# A nanobody against a histidine phosphatase family protein

The surface this nanobody covered, on a histidine phosphatase family protein from Actinomycetota, consisted mostly of loops, with contributions from nearby helices. It mixed acidic side chains with aromatic and aliphatic ones.

Target sequence: MQLLLIRHGQSANNQVEAETGHGRDRVPDPHLTDLGRRQAQRLADHVAAGALPRPEVLFTSLMHRAVETAAPLAHALDLPLRGHTLLHEVNGVYTGAYTGLSTRGTPVPGSPAAVLHGITDRLQWPADADADGWYRRPFELPGDAWARALAVAAEFRDRFGDSGTTVGMVTHAWFSQYLLRALADWPPADDGDLPTWLELGNTGNVLVELDGVPGQARVLWLNRLDHLRPDELSS

Starting nanobody: EVQLVESGGGLVQPGGSLRLSCAASGGTIRFRDIGWFRQAPGKEREFVAAIKTSRGTTAYADSVKGRFTISADNSKNTAYLQMNSLKPEDTAVYYCAKRRSDVWQDWGQGTLVTVSS

Structure prediction before any mutation:
Amino acid sequence: MQLLLIRHGQSANNQVEAETGHGRDRVPDPHLTDLGRRQAQRLADHVAAGALPRPEVLFTSLMHRAVETAAPLAHALDLPLRGHTLLHEVNGVYTGAYTGLSTRGTPVPGSPAAVLHGITDRLQWPADADADGWYRRPFELPGDAWARALAVAAEFRDRFGDSGTTVGMVTHAWFSQYLLRALADWPPADDGDLPTWLELGNTGNVLVELDGVPGQARVLWLNRLDHLRPDELSS
Amino acid sequence: EVQLVESGGGLVQPGGSLRLSCAASGGTIRFRDIGWFRQAPGKEREFVAAIKTSRGTTAYADSVKGRFTISADNSKNTAYLQMNSLKPEDTAVYYCAKRRSDVWQDWGQGTLVTVSS
């Protein structure tokens, strides 16, 4: 199989952090900015023009910013957009945490199916998610994110690993660190620490070639951004 | 395993200065947020300052703005807190911390700062 892994476009939280140097005023499940929407459309156009491997199957994180990023791609490819409960960012959907008064956020439910279907009618709701909110787990720590990445890597190898299928996946910067490591049999340091960082800009993409054999992965590129103009770059 | 070790605390008169150091081992401070927090006796731990070591971007609590400066030296794997114009209300145990995601997960043991005449 080939995996085209895509980070979501610029979100409102990404913009606030870039402008202020901190995340004090973050929201739990931000939307894309206008820049983020342009980035998503440019990515979709780039794939449709044959400049990137064409996904035959398309998955997305159920976070707003991921669904909003994937929607133009799903339309350009005329594909169902498959929601997946385990492709979300590290920590999950939560309030609090950055104020320095708590070392953990308070988990909140993800958006209801009706809200996310309002972004695109191509969204297929996963069978394992409540229609009233897809995130029902505790606040996630990096060690738990590693376990989730191992589960996702194993799932995609089992489903697609011995096929010629091109799979598209819209996910997040921190989760991609763990997922790419899980695919490559490259565990993080103790407690999920990441001494090496794999840079991935908004709508940046990674191509991984893999088979059904655990730990066999070939990274063909990292952080490809040639669908964007220099003034459209963000992270 | 990441270890953070604070140093440079002590007794200082009001209006004085101290420089705190946070030396990291078993992990890097590069491409991460490093922060300083403090806990006065009988109070909850509060945010003091943070730096993104990749960009040099800083944030400060309102109570320390203009008096405290956070910096980092990536080559020494060390963050610093320069504390000027110290006041008795700055008396606390000062902790450095490292973010691994959106939360502060690696903490030092703390260094005591006492501001008194």

All structures and outcomes here were computed, and none was tested experimentally. Numbering is sequential along each chain and follows no antibody scheme. Every mutation was made in the binder, on the current lead, meaning the best design up to that point.

## The CDR2 edge

The first mutant, p.Ala59Ser, replaced an alanine that rested against target His22. With it introduced, predicted affinity rose, and it became the current lead. The serine only grazed target Thr20 and Gly21. Elsewhere, binder Glu44 formed a salt bridge with target Arg24 and binder Arg45 engaged target Gly100, while binder Trp107 left target Thr103. The gain may have reflected this resettling of the framework.

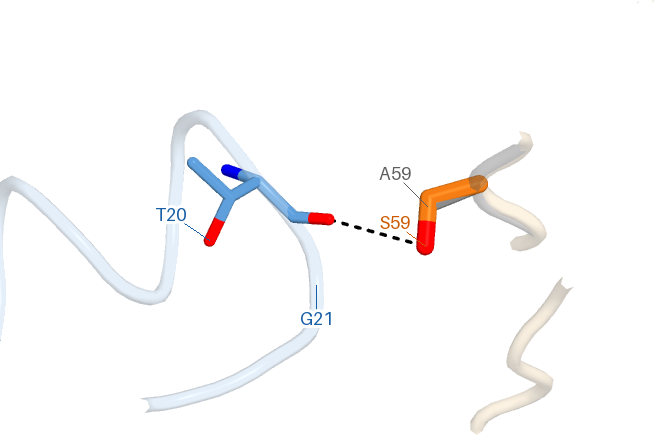
Position 59 in p.Ala59Ser, with the old binder laid onto the new pose, the old side chain gray, the new one orange, and target Thr20 and Gly21 blue. Here and below, any dashes link polar atoms that lie close in one sampled model; some don't hold up in repeat predictions, and the text doesn't count them.

## Contacts across the CDR loops

The next mutant combined p.Arg32Tyr, p.Arg99Gln and p.Ser101Met. Arg32 had hydrogen-bonded to the backbone of target Leu194, Arg99 had paired with target Glu17, and Ser101 had contacted target Val90 and Asn91. The combination hurt predicted binding badly. No reliable pose emerged, so no single mutation could be blamed.

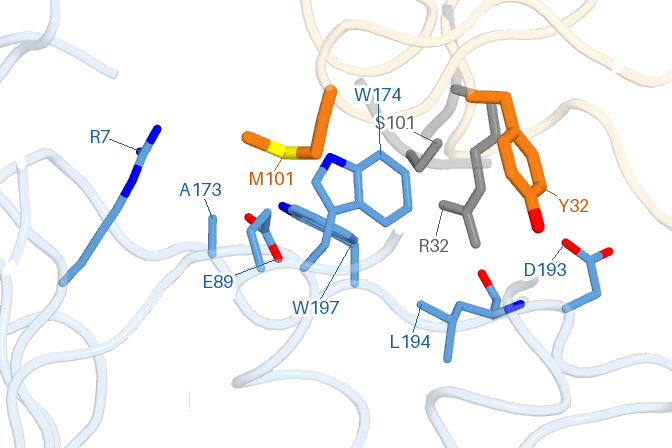
Mutations p.Ser101Met and p.Arg32Tyr, laid onto the earlier design's pose, with target Glu89, Trp174, Asp193 and Leu194.

Mutations p.Asp33Glu, p.Ala50Thr and p.Val103Ala came together. Asp33 had sat near the like-charged target Glu17, Ala50 had brushed target Gly21, and Val103 had nestled against target Tyr94, Ala97 and Phe139. Under these mutations, computed affinity moved downward. Thr50 gained a hydrogen bond to the target Gly21 backbone, but Glu33 still faced a like charge, Ala103 kept only target Phe139, and the contacts of binder Glu44 and Arg45 vanished. Reduced hydrophobic packing was one plausible cause.

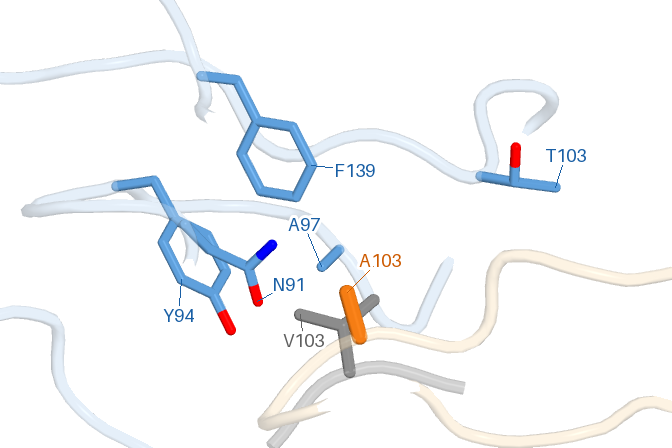
Mutation p.Val103Ala beside target Tyr94, Ala97 and Phe139.

Another mutant carried p.Arg32Tyr, p.Arg55Asp and p.Gln105Tyr. Arg32 and Gln105 had hydrogen-bonded to the target backbone at Leu194 and Thr103, respectively, and Arg55 had formed a salt bridge with target Glu199. Once these were made, the binder was expected to grip far more loosely than the current lead. Its placement was uncertain, though an aspartate facing target Glu199 could have turned attraction into repulsion.

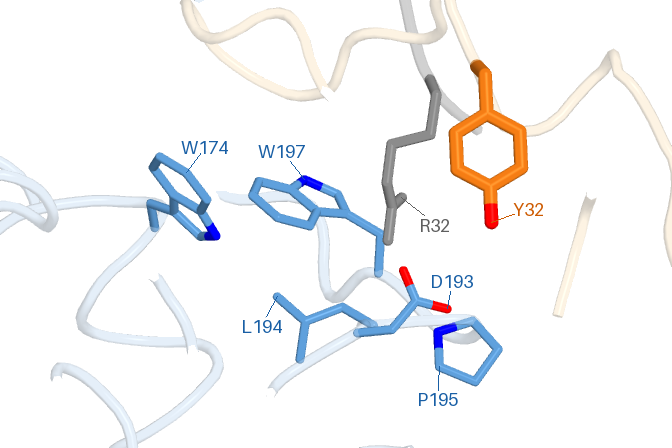
Mutation p.Arg32Tyr with target Trp174, Asp193, Leu194 and Trp197.

Next came p.Ser59Leu, p.Ser101Asp and p.Val103Met. Ser59 had skimmed target Thr20 and Gly21, Ser101 had hydrogen-bonded to target Asn91, and Val103 had covered the patch around target Tyr94. By the prediction, this set probably lowered affinity sharply. Every replacement was larger, so crowding was possible, but there was no dependable pose to confirm it.

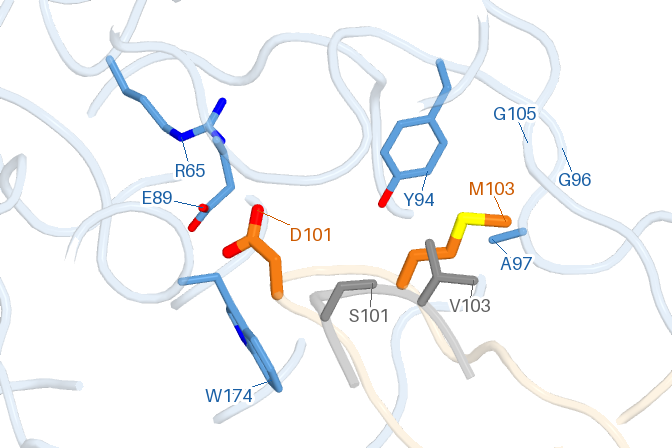
Mutations p.Val103Met and p.Ser101Asp with target Glu89, Tyr94, Ala97 and Trp174.

## CDR3 and its neighbours on the target

Mutation p.Arg99Lys changed the arginine that paired with target Glu17. With lysine introduced, predicted affinity held steady, and the current lead was kept. The salt bridge survived, suggesting that either positive side chain could serve here.

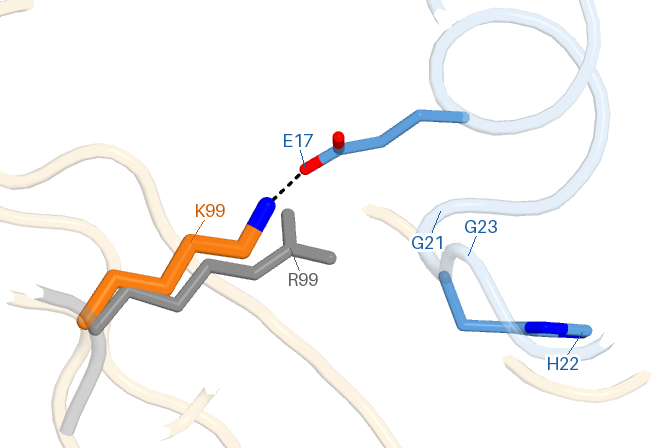
Mutation p.Arg99Lys near target Glu17 and His22.

Mutation p.Arg100Tyr replaced an arginine that lay against target Pro142 and Asp191 and hydrogen-bonded to the latter's backbone. The change helped modelled binding, and this mutant became the current lead. Tyr100 settled among target Val90, Asn91, Pro142, Trp174 and Tyr178, a largely hydrophobic pocket that probably suited a ring better than a charged group. Binder Ser101 traded target Val90 and Asn91 for Trp174, binder Asp102 leaned on target Arg26, and binder Glu44 lost its salt bridge.

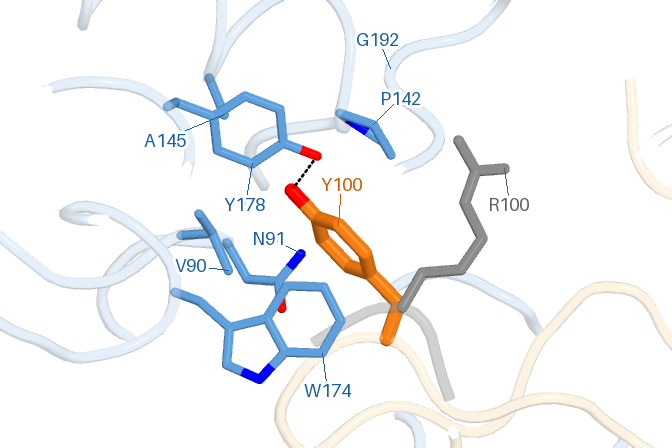
Mutation p.Arg100Tyr among target Val90, Asn91, Pro142, Trp174 and Tyr178.

Mutation p.Val103Leu enlarged the residue touching target Tyr94, Ala97 and Phe139. Under it, computed affinity hardly moved, and valine stayed. Leucine kept target Tyr94 and Phe139 but not Ala97. Binder Gln105 gained a hydrogen bond to the target backbone while some packing elsewhere disappeared, so gains and losses may have cancelled.

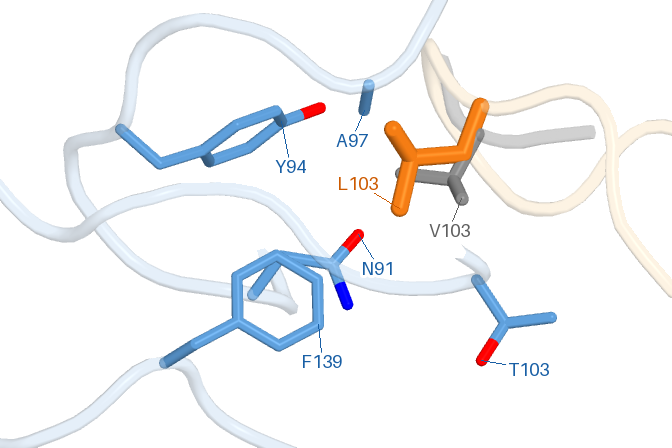
Mutation p.Val103Leu with target Tyr94, Ala97 and Phe139.

Mutation p.Tyr100Phe removed the hydroxyl from the ring beside target Trp174 and Tyr178. Once it was made, the binder was predicted to hold the target more loosely than the current lead did. Phenylalanine touched the same residues, so the contacts did not explain the loss, although the result suggested a polar role for the hydroxyl.

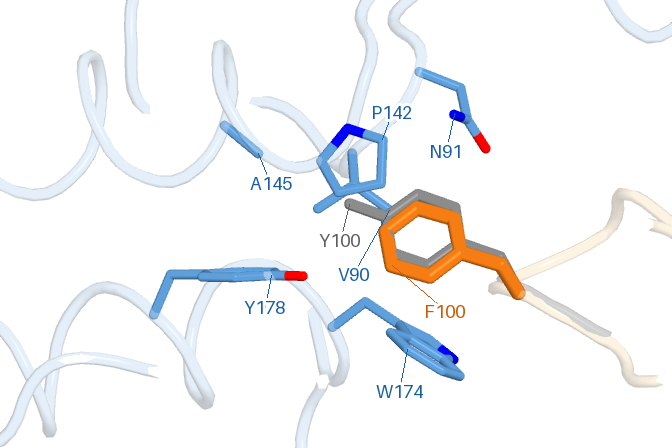
Mutation p.Tyr100Phe with target Asn91, Pro142, Trp174 and Tyr178.

Mutation p.Val103Gly removed the side chain resting on target Tyr94, Ala97 and Phe139. According to the calculation, it probably reduced affinity. Glycine made only glancing contact with target Tyr94 and Tyr98, while binder Phe31 lost target Trp197 and binder Tyr100 lost target Tyr178. A bare patch and a more flexible loop were both plausible costs.

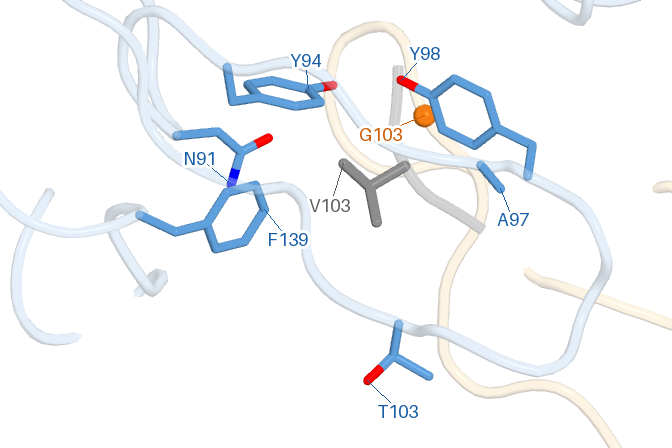
Mutation p.Val103Gly near target Tyr94, Ala97, Tyr98 and Phe139.

Mutation p.Ser101Pro altered a serine lying against target Trp174. With proline introduced, predicted affinity fell steeply. Proline touched target Val90 and Trp174, but binder Tyr100 lost target Asn91 and binder Arg45 no longer packed against target Gly100. These shifts seemed small for such a drop; proline's rigid backbone and missing amide hydrogen may have strained the loop.

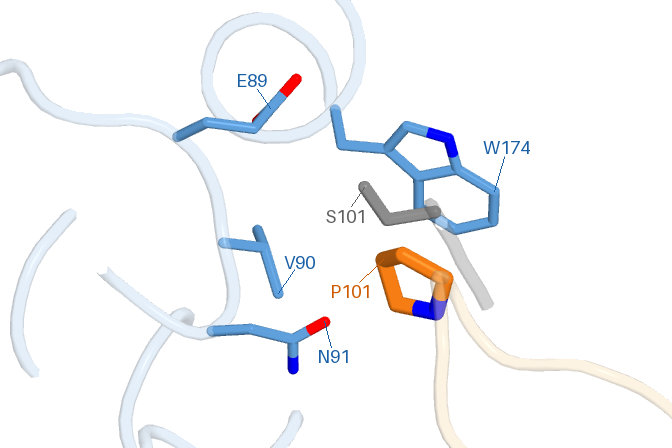
Mutation p.Ser101Pro beside target Glu89, Val90, Asn91 and Trp174.

## CDR1 and the adjoining loops

One mutant joined p.Gly27Ala, p.Arg32Thr and p.Ser59Thr. Gly27 had grazed target Asp193, Arg32 had engaged target Trp174 and Leu194, and Ser59 had brushed target Thr20 and Gly21. The set was roughly neutral for predicted binding and was not kept. Ala27 remained marginal and Thr32 made no lasting contact. Thr59 rested on target Gly21 and binder Trp104 hydrogen-bonded to the target His22 backbone, perhaps compensating.

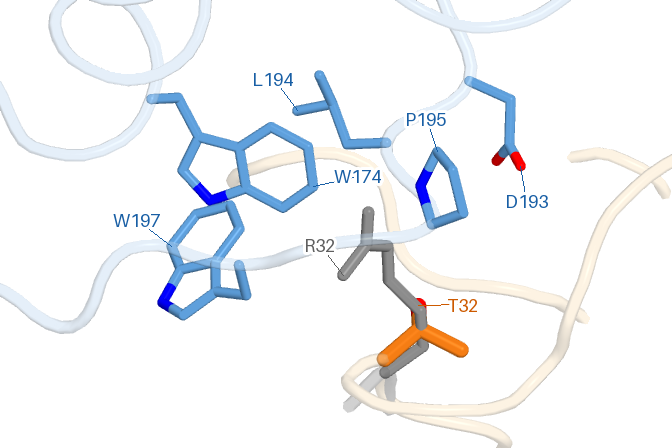
Mutation p.Arg32Thr with target Trp174, Asp193 and Leu194.

Mutations p.Ser101Val, p.Asp102Tyr and p.Val103Trp changed adjacent CDR3 residues. Ser101 had touched target Trp174, Asp102 had formed a salt bridge with target Arg26, and Val103 had covered the patch around target Tyr94. Under these mutations, modelled affinity moved far downward. No trustworthy pose resulted, leaving the added bulk and lost charge as unconfirmed explanations.

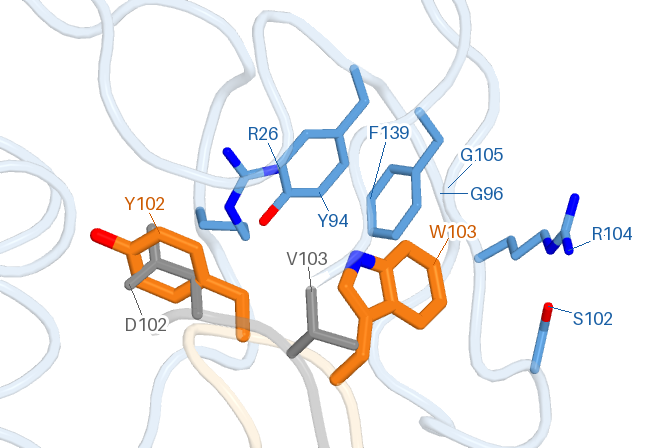
Mutations p.Val103Trp and p.Asp102Tyr with target Arg26, Tyr94 and Phe139.

Another mutant combined p.Phe31Trp, p.Arg32Tyr and p.Ser101Ala. Phe31 had rested on target Trp197, Arg32 on target Trp174 and Leu194, and Ser101 on target Trp174. Once these were made, the binder was predicted to grip more tightly, and it became the current lead. Those contacts persisted, while Trp31 added a hydrogen bond to the target Pro195 backbone and Tyr32 added one to target Asp193. Rings able both to pack and to donate hydrogen bonds probably suited this loop, though no mutation was isolated. Tyr32 had also appeared in two much poorer mutants, so its companions evidently mattered.

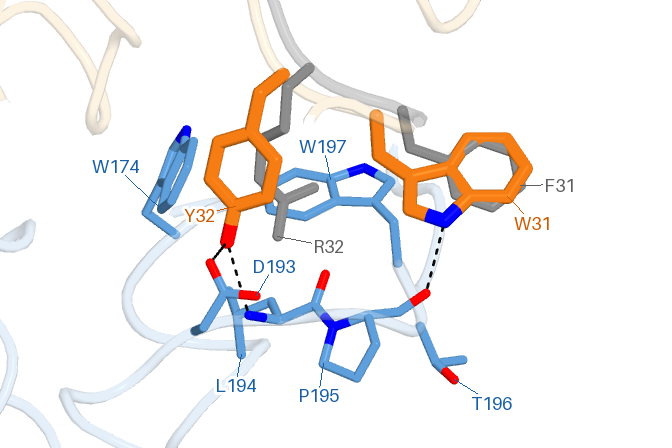
Mutations p.Arg32Tyr and p.Phe31Trp with target Trp174, Asp193, Leu194, Pro195 and Trp197.

Mutations p.Arg55Ile, p.Ser59Gln and p.Tyr100Val followed. Arg55 had engaged target Glu199 and Ser235, Ser59 had skimmed target Thr20 and Gly21, and Tyr100 had filled its pocket, by now hydrogen-bonding to target Tyr178. As modelled, the set probably lowered affinity. Gln59 pressed against target Thr20 and Gly21, but Ile55 found no stable partner, Val100 reached only target Pro142 and Trp174, and binder Tyr32 lost its packing with target Leu194. The lost salt bridge and emptier pocket likely outweighed any gain.

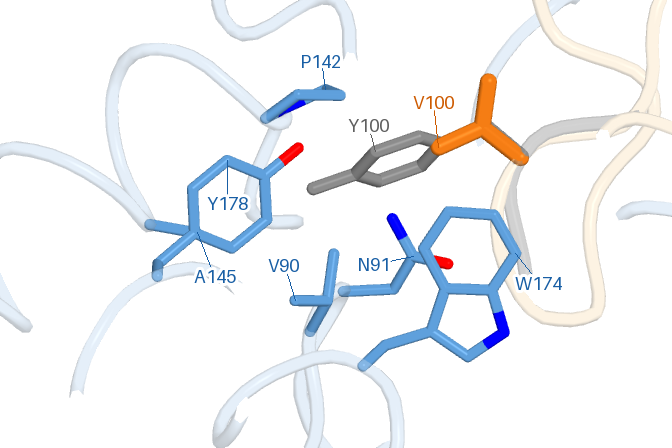
Mutation p.Tyr100Val among target Val90, Pro142, Trp174 and Tyr178.

## The interface as a whole

The best design carried p.Phe31Trp, p.Arg32Tyr, p.Ala59Ser, p.Arg100Tyr and p.Ser101Ala. Its interface was confidently modelled, and its predicted binding was far better than the starting design's.

Final nanobody: EVQLVESGGGLVQPGGSLRLSCAASGGTIRWYDIGWFRQAPGKEREFVAAIKTSRGTTSYADSVKGRFTISADNSKNTAYLQMNSLKPEDTAVYYCAKRYADVWQDWGQGTLVTVSS

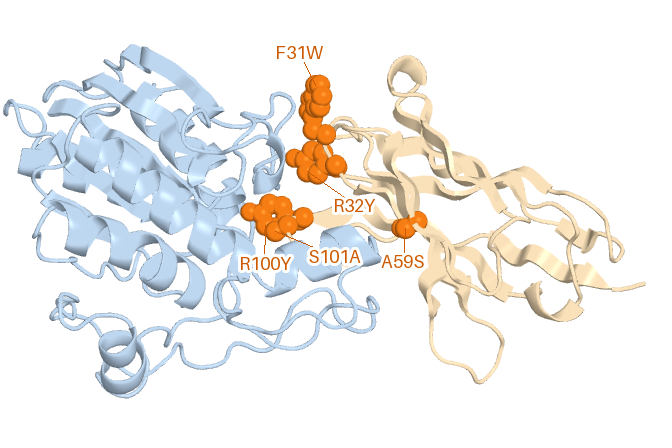
The final complex, with the target pale blue, the binder pale orange and side chains differing from the start shown as orange spheres.

The predictions favoured aromatic binder side chains that could also hydrogen-bond. The clearest was tyrosine at 100, beside target Trp174 and Tyr178; tryptophan at 31 and tyrosine at 32, along target Asp193 to Trp197, were supported only in combination. They also favoured alanine or serine at binder position 101, valine or leucine at 103, and serine over alanine at 59.

Around this core, the best design kept salt bridges from binder Lys52 and Arg99 to target Glu17, binder Arg55 to target Glu199, binder Lys98 to target Asp193, and binder Asp102 to target Arg26. In the binder, the predictions argued against proline at 101, glycine at 103 and loss of the hydroxyl at 100. Less directly, the combined mutants warned against enlarging residue 101 or removing the charges at 55 and 102.